Scientist: The target is a bacterial CBS domain-containing protein.

Target sequence: MRRIEFPSEQREFRRLTAAVLMERNVVTCRPSDTARHVAAELTTSNFGMLPVVRERGVLVGLVSEFDLLKVLMEGRDLDTVPAEEIMTRQITTVQEDTPVDEVIRLLEREHLIRVPVVLDGKLMGIVARRDILYGYLKTTATNWP

Starting minibinder: MTPEEMILKVFDRHEKELEENIYNKEKYPGFDRISELFMQLLEAYGNGDKERFMRVYEELERQ

Co-folded model of the target and the binder:
Amino acid sequence: MRRIEFPSEQREFRRLTAAVLMERNVVTCRPSDTARHVAAELTTSNFGMLPVVRERGVLVGLVSEFDLLKVLMEGRDLDTVPAEEIMTRQITTVQEDTPVDEVIRLLEREHLIRVPVVLDGKLMGIVARRDILYGYLKTTATNWP
Amino acid sequence: MTPEEMILKVFDRHEKELEENIYNKEKYPGFDRISELFMQLLEAYGNGDKERFMRVYEELERQ
């Protein structure tokens, strides 16, 4: 499958927003958490990235599996490296009211599997391509038993 | 398992392969086959064609 394209003329689907689509139950870490802690959380979360948040849920970075691989390839001890040292600080995000077609275009343009949803800098959730597909399925639901 | 869950299961299984091949942009008949089958799955789903849906789903599971 080269790319899943959602029909833009589907009016109910096109009215969906990031807030409606996003997963709200997001595992996060703190800037001072070790890379070892982050690695453990990434293994269990299945998101492929772990948001780094401060008090009150303010999103300050993301740590990916690739960031952890770089630490290991540099020969560094995961127990001694804090998340804030390795995290990506320039984060592509969307807002809660961002329309689904804009989220799709952003994911494609930036080559992202998922994107954080923020409100005034606070992490509200994550939208993955899977969540968008789910939104499409719900707005085109059939009467199947 | 609902039809929606079946679609998501197939999507999750093949998503990694599809994303990795974007950088290669190499055309491979196996990937074209999966893409065609997935579109057929969505089409059968949208049309309520349960028999076709199940046939296409089972073919995708063999991939």
């Amino acid at each position: 499958m080269r790319r899943i394209e959602f029909p833009s003329e589907q009016r109910e689907f096109r009215r969906l927003t990031a807030a409606v689509l996003m997963e709200r139950n997001v595992v996060t870490c703190r800037p001072s958490d070790t890379a070892r802690h982050v690695a453990a959380e990434l293994t269990t979360s299945n998101f492929g990235m772990l948001p780094v948040v401060r008090e009150r849920g303010v999103l300050v970075g993301l740590v990916s599996e690739f960031d952890l691989l770089k630490v290991l390839m540099e020969g560094r001890d995961l127990d001694t490296v804090p998340a804030e040292e390795i995290m990506t600080r320039q984060i592509t995000t969307v807002q809660e009211d961002t329309p689904v077609d804009e989220v799709i275009r952003l994911l494609e343009r930036e080559h992202l599997i998922r994107v954080p949803v923020v409100l005034d800098g606070k992490l509200m959730g994550i939208v993955a391509r899977r969540d968008i597909l789910y939104g499409y399925l719900k707005t085109t639901a059939t009467n199947w038993p | 398992m609902t039809p929606e869950e079946m679609i998501l299961k197939v999507f999750d299984r093949h998503e990694k392969e599809l994303e990795e091949n974007i950088y290669n942009k190499e055309k491979y008949p196996g990937f074209d086959r999966i893409s065609e089958l997935f579109m057929q799955l969505l089409e059968a789903y949208g049309n309520g064609d349960k028999e076709r849906f199940m046939r296409v789903y089972e073919e995708l599971e063999r991939q």

Colleague: All the structures and outcomes we discuss come from computer modelling, so they are plausible predictions that no measurement has confirmed.

Scientist: What happens with the binder edit D12→M?

Colleague: The modelled interaction gets much weaker. D12, on the binder's first helix, lies against the target's R130 and forms a salt bridge with it. Methionine has no charge to offer the arginine, which may be why the mutant has no reliable docked position.

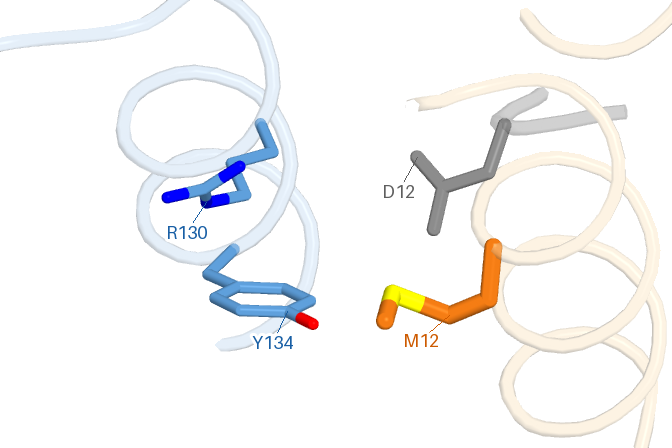
D12→M beside target R130 and Y134, with the old side chain in gray, the new one in orange and target residues in blue. Dashes in these pictures mark polar contacts in a single prediction; the discussion ignores those that don't recur across predictions.

Scientist: And F11→V, next door?

Colleague: It is predicted to be severely damaging. The binder's F11 rests on target R129, R130 and L133, where a broad ring can cover both the leucine and the arginines' hydrocarbon stems. Valine is probably too short to do that, and the model cannot place the mutant with confidence.

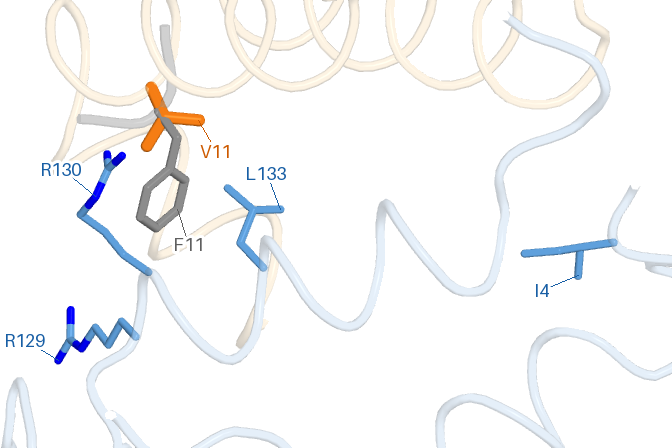
F11→V with target I4, R129, R130 and L133.

Scientist: What about D12→Q?

Colleague: Predicted affinity is far lower, and the binding geometry becomes uncertain. Glutamine can form hydrogen bonds but cannot keep the salt bridge to target R130. Taken with methionine, this suggests that the position needs a negative charge, though aspartate's short length may also matter.

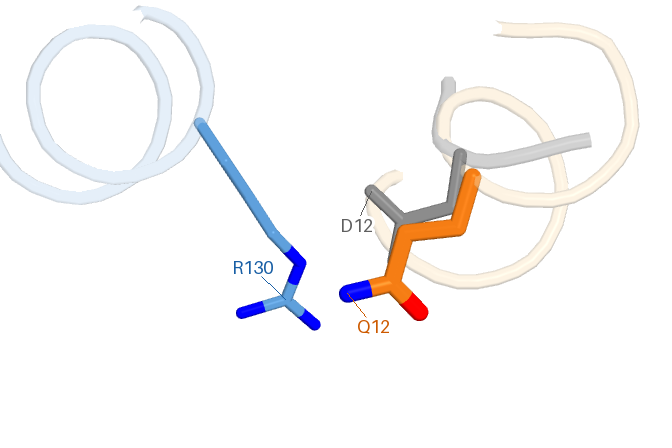
D12→Q near target R130, with the mutant overlaid on the earlier design's pose.

Scientist: How does F53→W fare, in the third helix?

Colleague: It is predicted to be tolerated, with no real change. Either ring sits against the target's W144, so there seems to be room for a larger aromatic. Binder L42 also picks up a contact with target L133, but the starting design remains the running best.

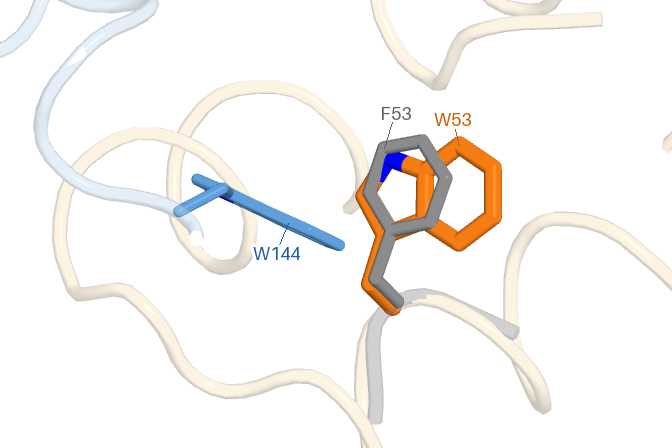
F53→W beside target W144, with the old binder overlaid on the new pose.

Scientist: What does L42→G do?

Colleague: That mutant underperforms badly in silico and finds no dependable pose. L42, in the binder's second helix, only grazes target L137, which hardly explains so large a drop. Glycine removes the side chain and favors helices poorly, so the binder's own fold may suffer.

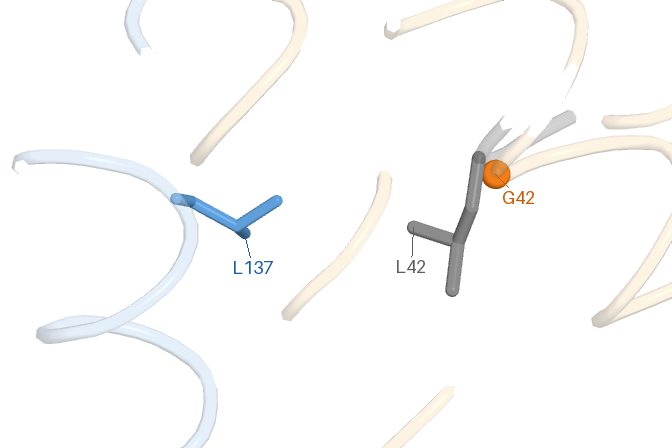
L42→G near target L137.

Scientist: And I7→F?

Colleague: It is predicted to bind more weakly. I7, in the first helix, nestles against the target's L133 and L137, and with phenylalanine the placement becomes unreliable. Both side chains are hydrophobic, so the ring's bulk or shape may be a poor match for those leucines.

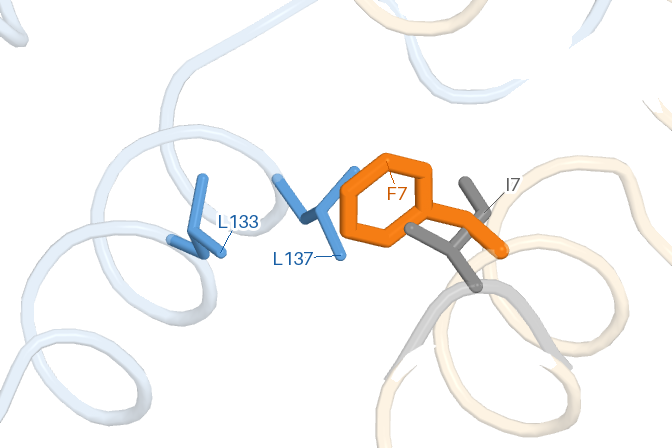
I7→F with target L133 and L137.

Scientist: What comes of E26→L?

Colleague: Predicted affinity is lower, and the model is unsure where the mutant sits. E26, in the binder's second helix, has no lasting contact with the target, so the contacts don't explain the loss.

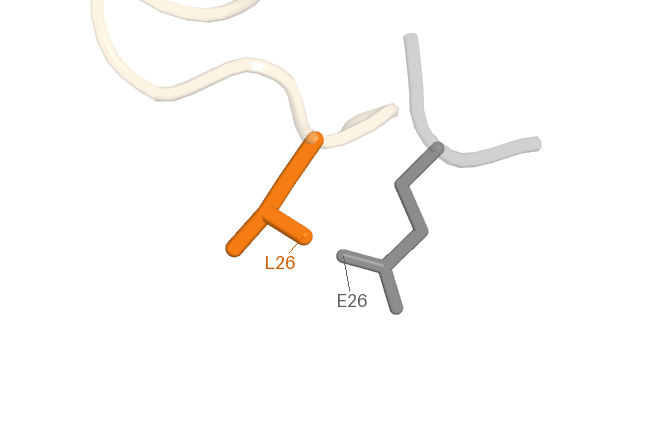
E26→L overlaid on the earlier design's pose, with no target residue close enough to draw.

Scientist: Suppose L18→F, G30→K and S35→Q are made together?

Colleague: The mutant outperforms the starting design in silico and becomes the running best, carrying all three edits forward. At the end of the first helix, L18 has no stable target contact, whereas F18 reaches the target's I113, a natural partner for a hydrophobic ring. Positions 30 and 35, in the second helix, hold no steady contact before or after.

The binder also shifts, so that its E15 forms a salt bridge with target R129 and its L42 meets target L133 and Y136. These contacts may help, but no single edit can take the credit.

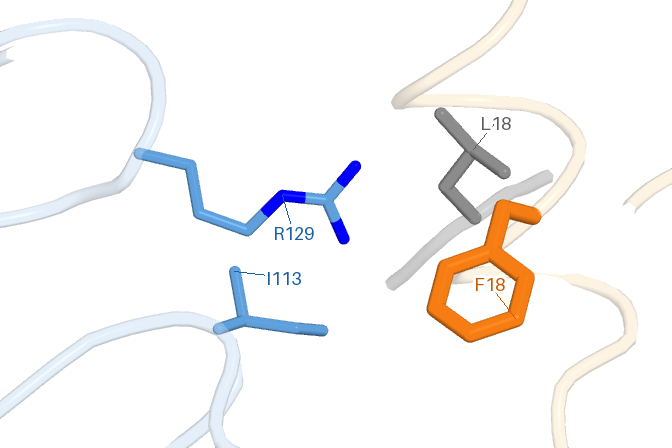
L18→F with target I113 and R129, with the old binder overlaid on the new pose.

Scientist: On that background, what about E15→A, L42→A and D49→A?

Colleague: Together they are predicted to be highly damaging, leaving no trustworthy pose. Alanine removes the charge that pairs binder E15 with target R129, and most of the side chain that binder L42 lays on target L133 and Y136. D49, in a binder loop, merely brushes target W144. The first two losses look likelier causes, but the effects can't be separated.

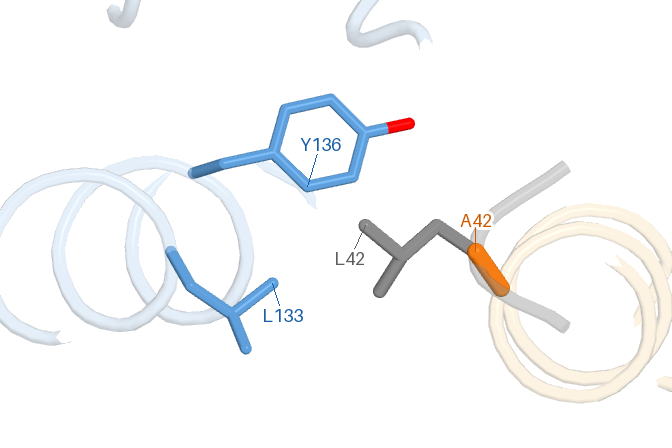
L42→A with target L133 and Y136.

Scientist: What is the effect of Q40→E?

Colleague: The modelled interaction gets stronger, and this mutant is the new running best. Neither side chain at this second-helix position keeps in touch with the target, so direct contacts give no reason for the gain.

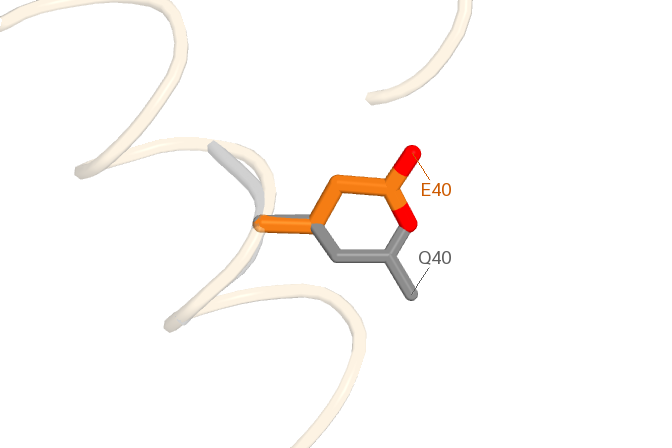
Q40→E with the old binder overlaid on the new pose and no target residue near enough to show.

Scientist: How about F18→L, D32→S and L42→A?

Colleague: The combination is predicted to bind far more weakly, with no settled position on the target. In the running best, F18 touches target H111, I113 and R129, and D32, in the second helix, hydrogen-bonds to target H111. Binder L42 lies on target L133 and Y136, with a backbone hydrogen bond to Y136. Each replacement is smaller, so several contacts may loosen at once. L42→A appears in both of the last two weakened mutants, but never alone.

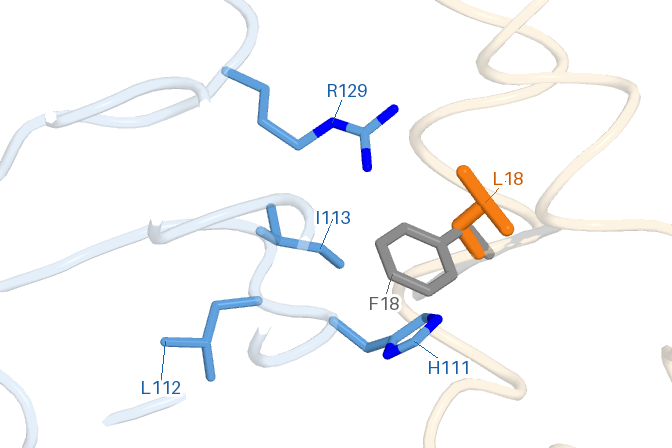
F18→L with target H111, L112, I113 and R129, with the mutant overlaid on the earlier design's pose.

Scientist: And K27→L?

Colleague: It is predicted to be advantageous and joins the running best. Position 27, in the second helix, makes no persistent target contact with either side chain, and a backbone hydrogen bond between binder Y45 and target T142 disappears. The contacts leave this improvement unexplained.

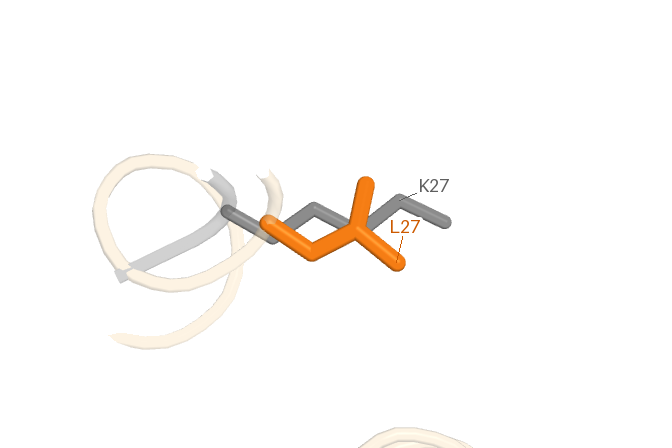
K27→L, with no target residue close enough to draw.

Scientist: What happens with Y23→Q, in the loop after the first helix?

Colleague: Predicted affinity is about the same, so the running best keeps Y23. The tyrosine hydrogen-bonds to target S64 and leans on target F66, while glutamine retains only the F66 contact. That hydrogen bond appears dispensable.

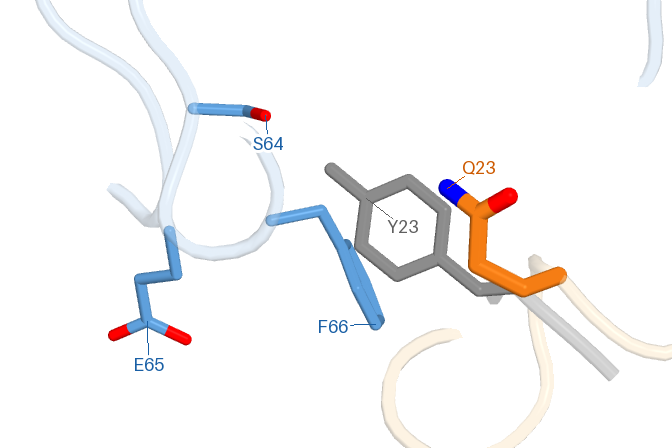
Y23→Q with target S64, E65 and F66.

Scientist: What about Y28→L, Y45→F and K50→L together?

Colleague: The mutant underperforms by a wide margin in silico. In the binder's second helix, Y28 touches target H111, and leucine gives up that contact. F45, lacking tyrosine's hydroxyl, stays on target L137, T140 and W144 but trades Y136 for T142. In the third helix, L50 keeps lysine's contact with target W144 and loses P145.

Elsewhere, binder E4 and I7 gain contact with target L137. However, binder D32 loses its hydrogen bond to target H111, and binder L8 and M39 part from target Y134 and I4, respectively. These scattered losses probably outweigh the gains, though no one edit can be blamed.

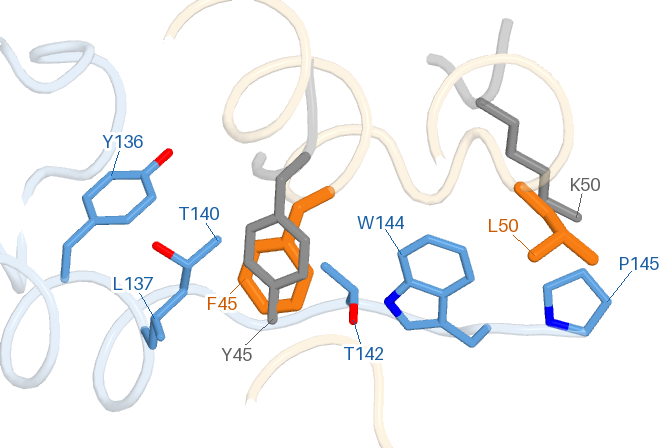
Y45→F and K50→L with target Y136, L137, T140, T142, W144 and P145.

Scientist: How does F11→T do?

Colleague: The modelled interaction gets far weaker, and no convincing pose emerges. Threonine is short like valine, and more polar, so it presumably cannot cover target R129, R130 and L133 as the ring does.

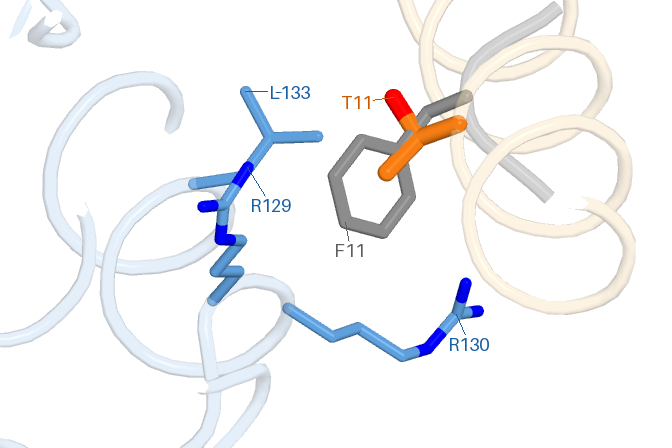
F11→T with target R129, R130 and L133.

Scientist: And R52→Q?

Colleague: It is predicted to be neutral, and the running best stays as it is. R52, in the binder's third helix, sits near the target's R2, which is also positive. Glutamine removes that pairing and makes no regular contact of its own, so any repulsion seems to cost little.

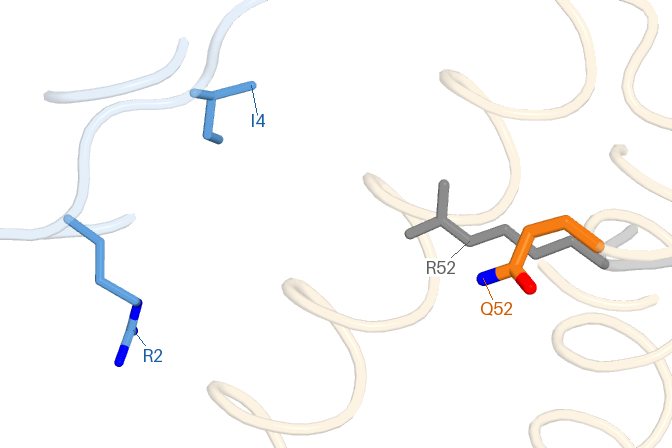
R52→Q near target R2 and I4.

Scientist: What does F11→R give?

Colleague: Much lower predicted affinity. Arginine still reaches target L133, but loses the ring's packing against target R129 and R130 and puts a positive charge beside R129. The binder shifts, and its I7 gains target L137, while its L8, E15 and F18 lose their packing on target Y134, R129 and H111, respectively. Repulsion may contribute, but what valine, threonine and arginine all lack is the broad aromatic face.

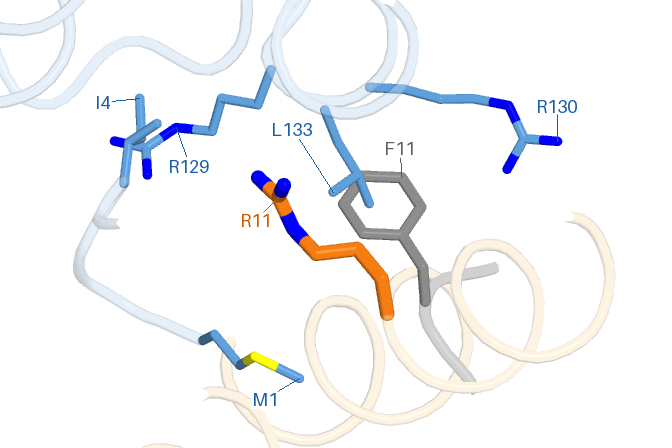
F11→R with target M1, I4, R129, R130 and L133.

Scientist: So which design comes out best overall?

Colleague: The one carrying L18→F, K27→L, G30→K, S35→Q and Q40→E. It far outperforms the start in silico, and its interface is predicted with confidence. In this complex, binder Q35 does reach the target, hydrogen-bonding to E108 and R129.

Final sequence: MTPEEMILKVFDRHEKEFEENIYNKELYPKFDRIQELFMELLEAYGNGDKERFMRVYEELERQ

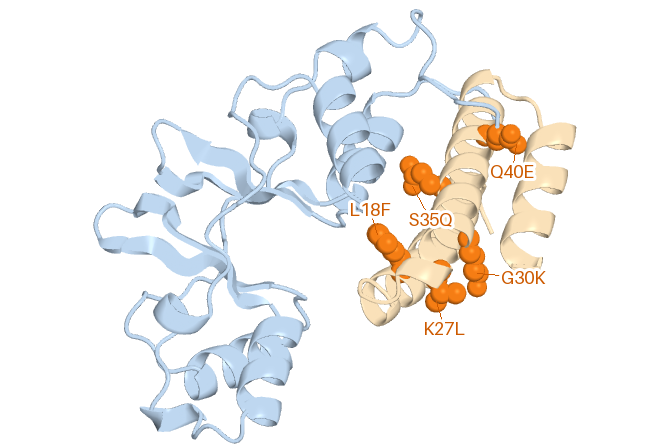
The whole final complex, with the target in pale blue, the binder in pale orange and side chains that differ from the start as orange spheres.

Scientist: What does this target want from a binder?

Colleague: The predictions favor hydrophobic cover for the target helix bearing L133, Y136 and L137, with acidic partners for its arginines. The clearest preferences are binder F11, whose ring spans target R129, R130 and L133, and binder D12, which pairs with R130. They also favor isoleucine over phenylalanine at binder position 7, and leucine over glycine at 42.

The evidence is less direct for binder E15 against target R129, F18 against I113, Y28 and D32 against H111, and Y45 and K50 around W144, since these change only in groups. Binder position 53 accepts either aromatic tried, and positions 23 and 52 tolerate glutamine. Away from direct contact, the model prefers E26, L27 and E40 in the binder, for unclear reasons.

The predictions argue against small or positive side chains at binder position 11, neutral ones at 12, and trimming several contacting side chains at once.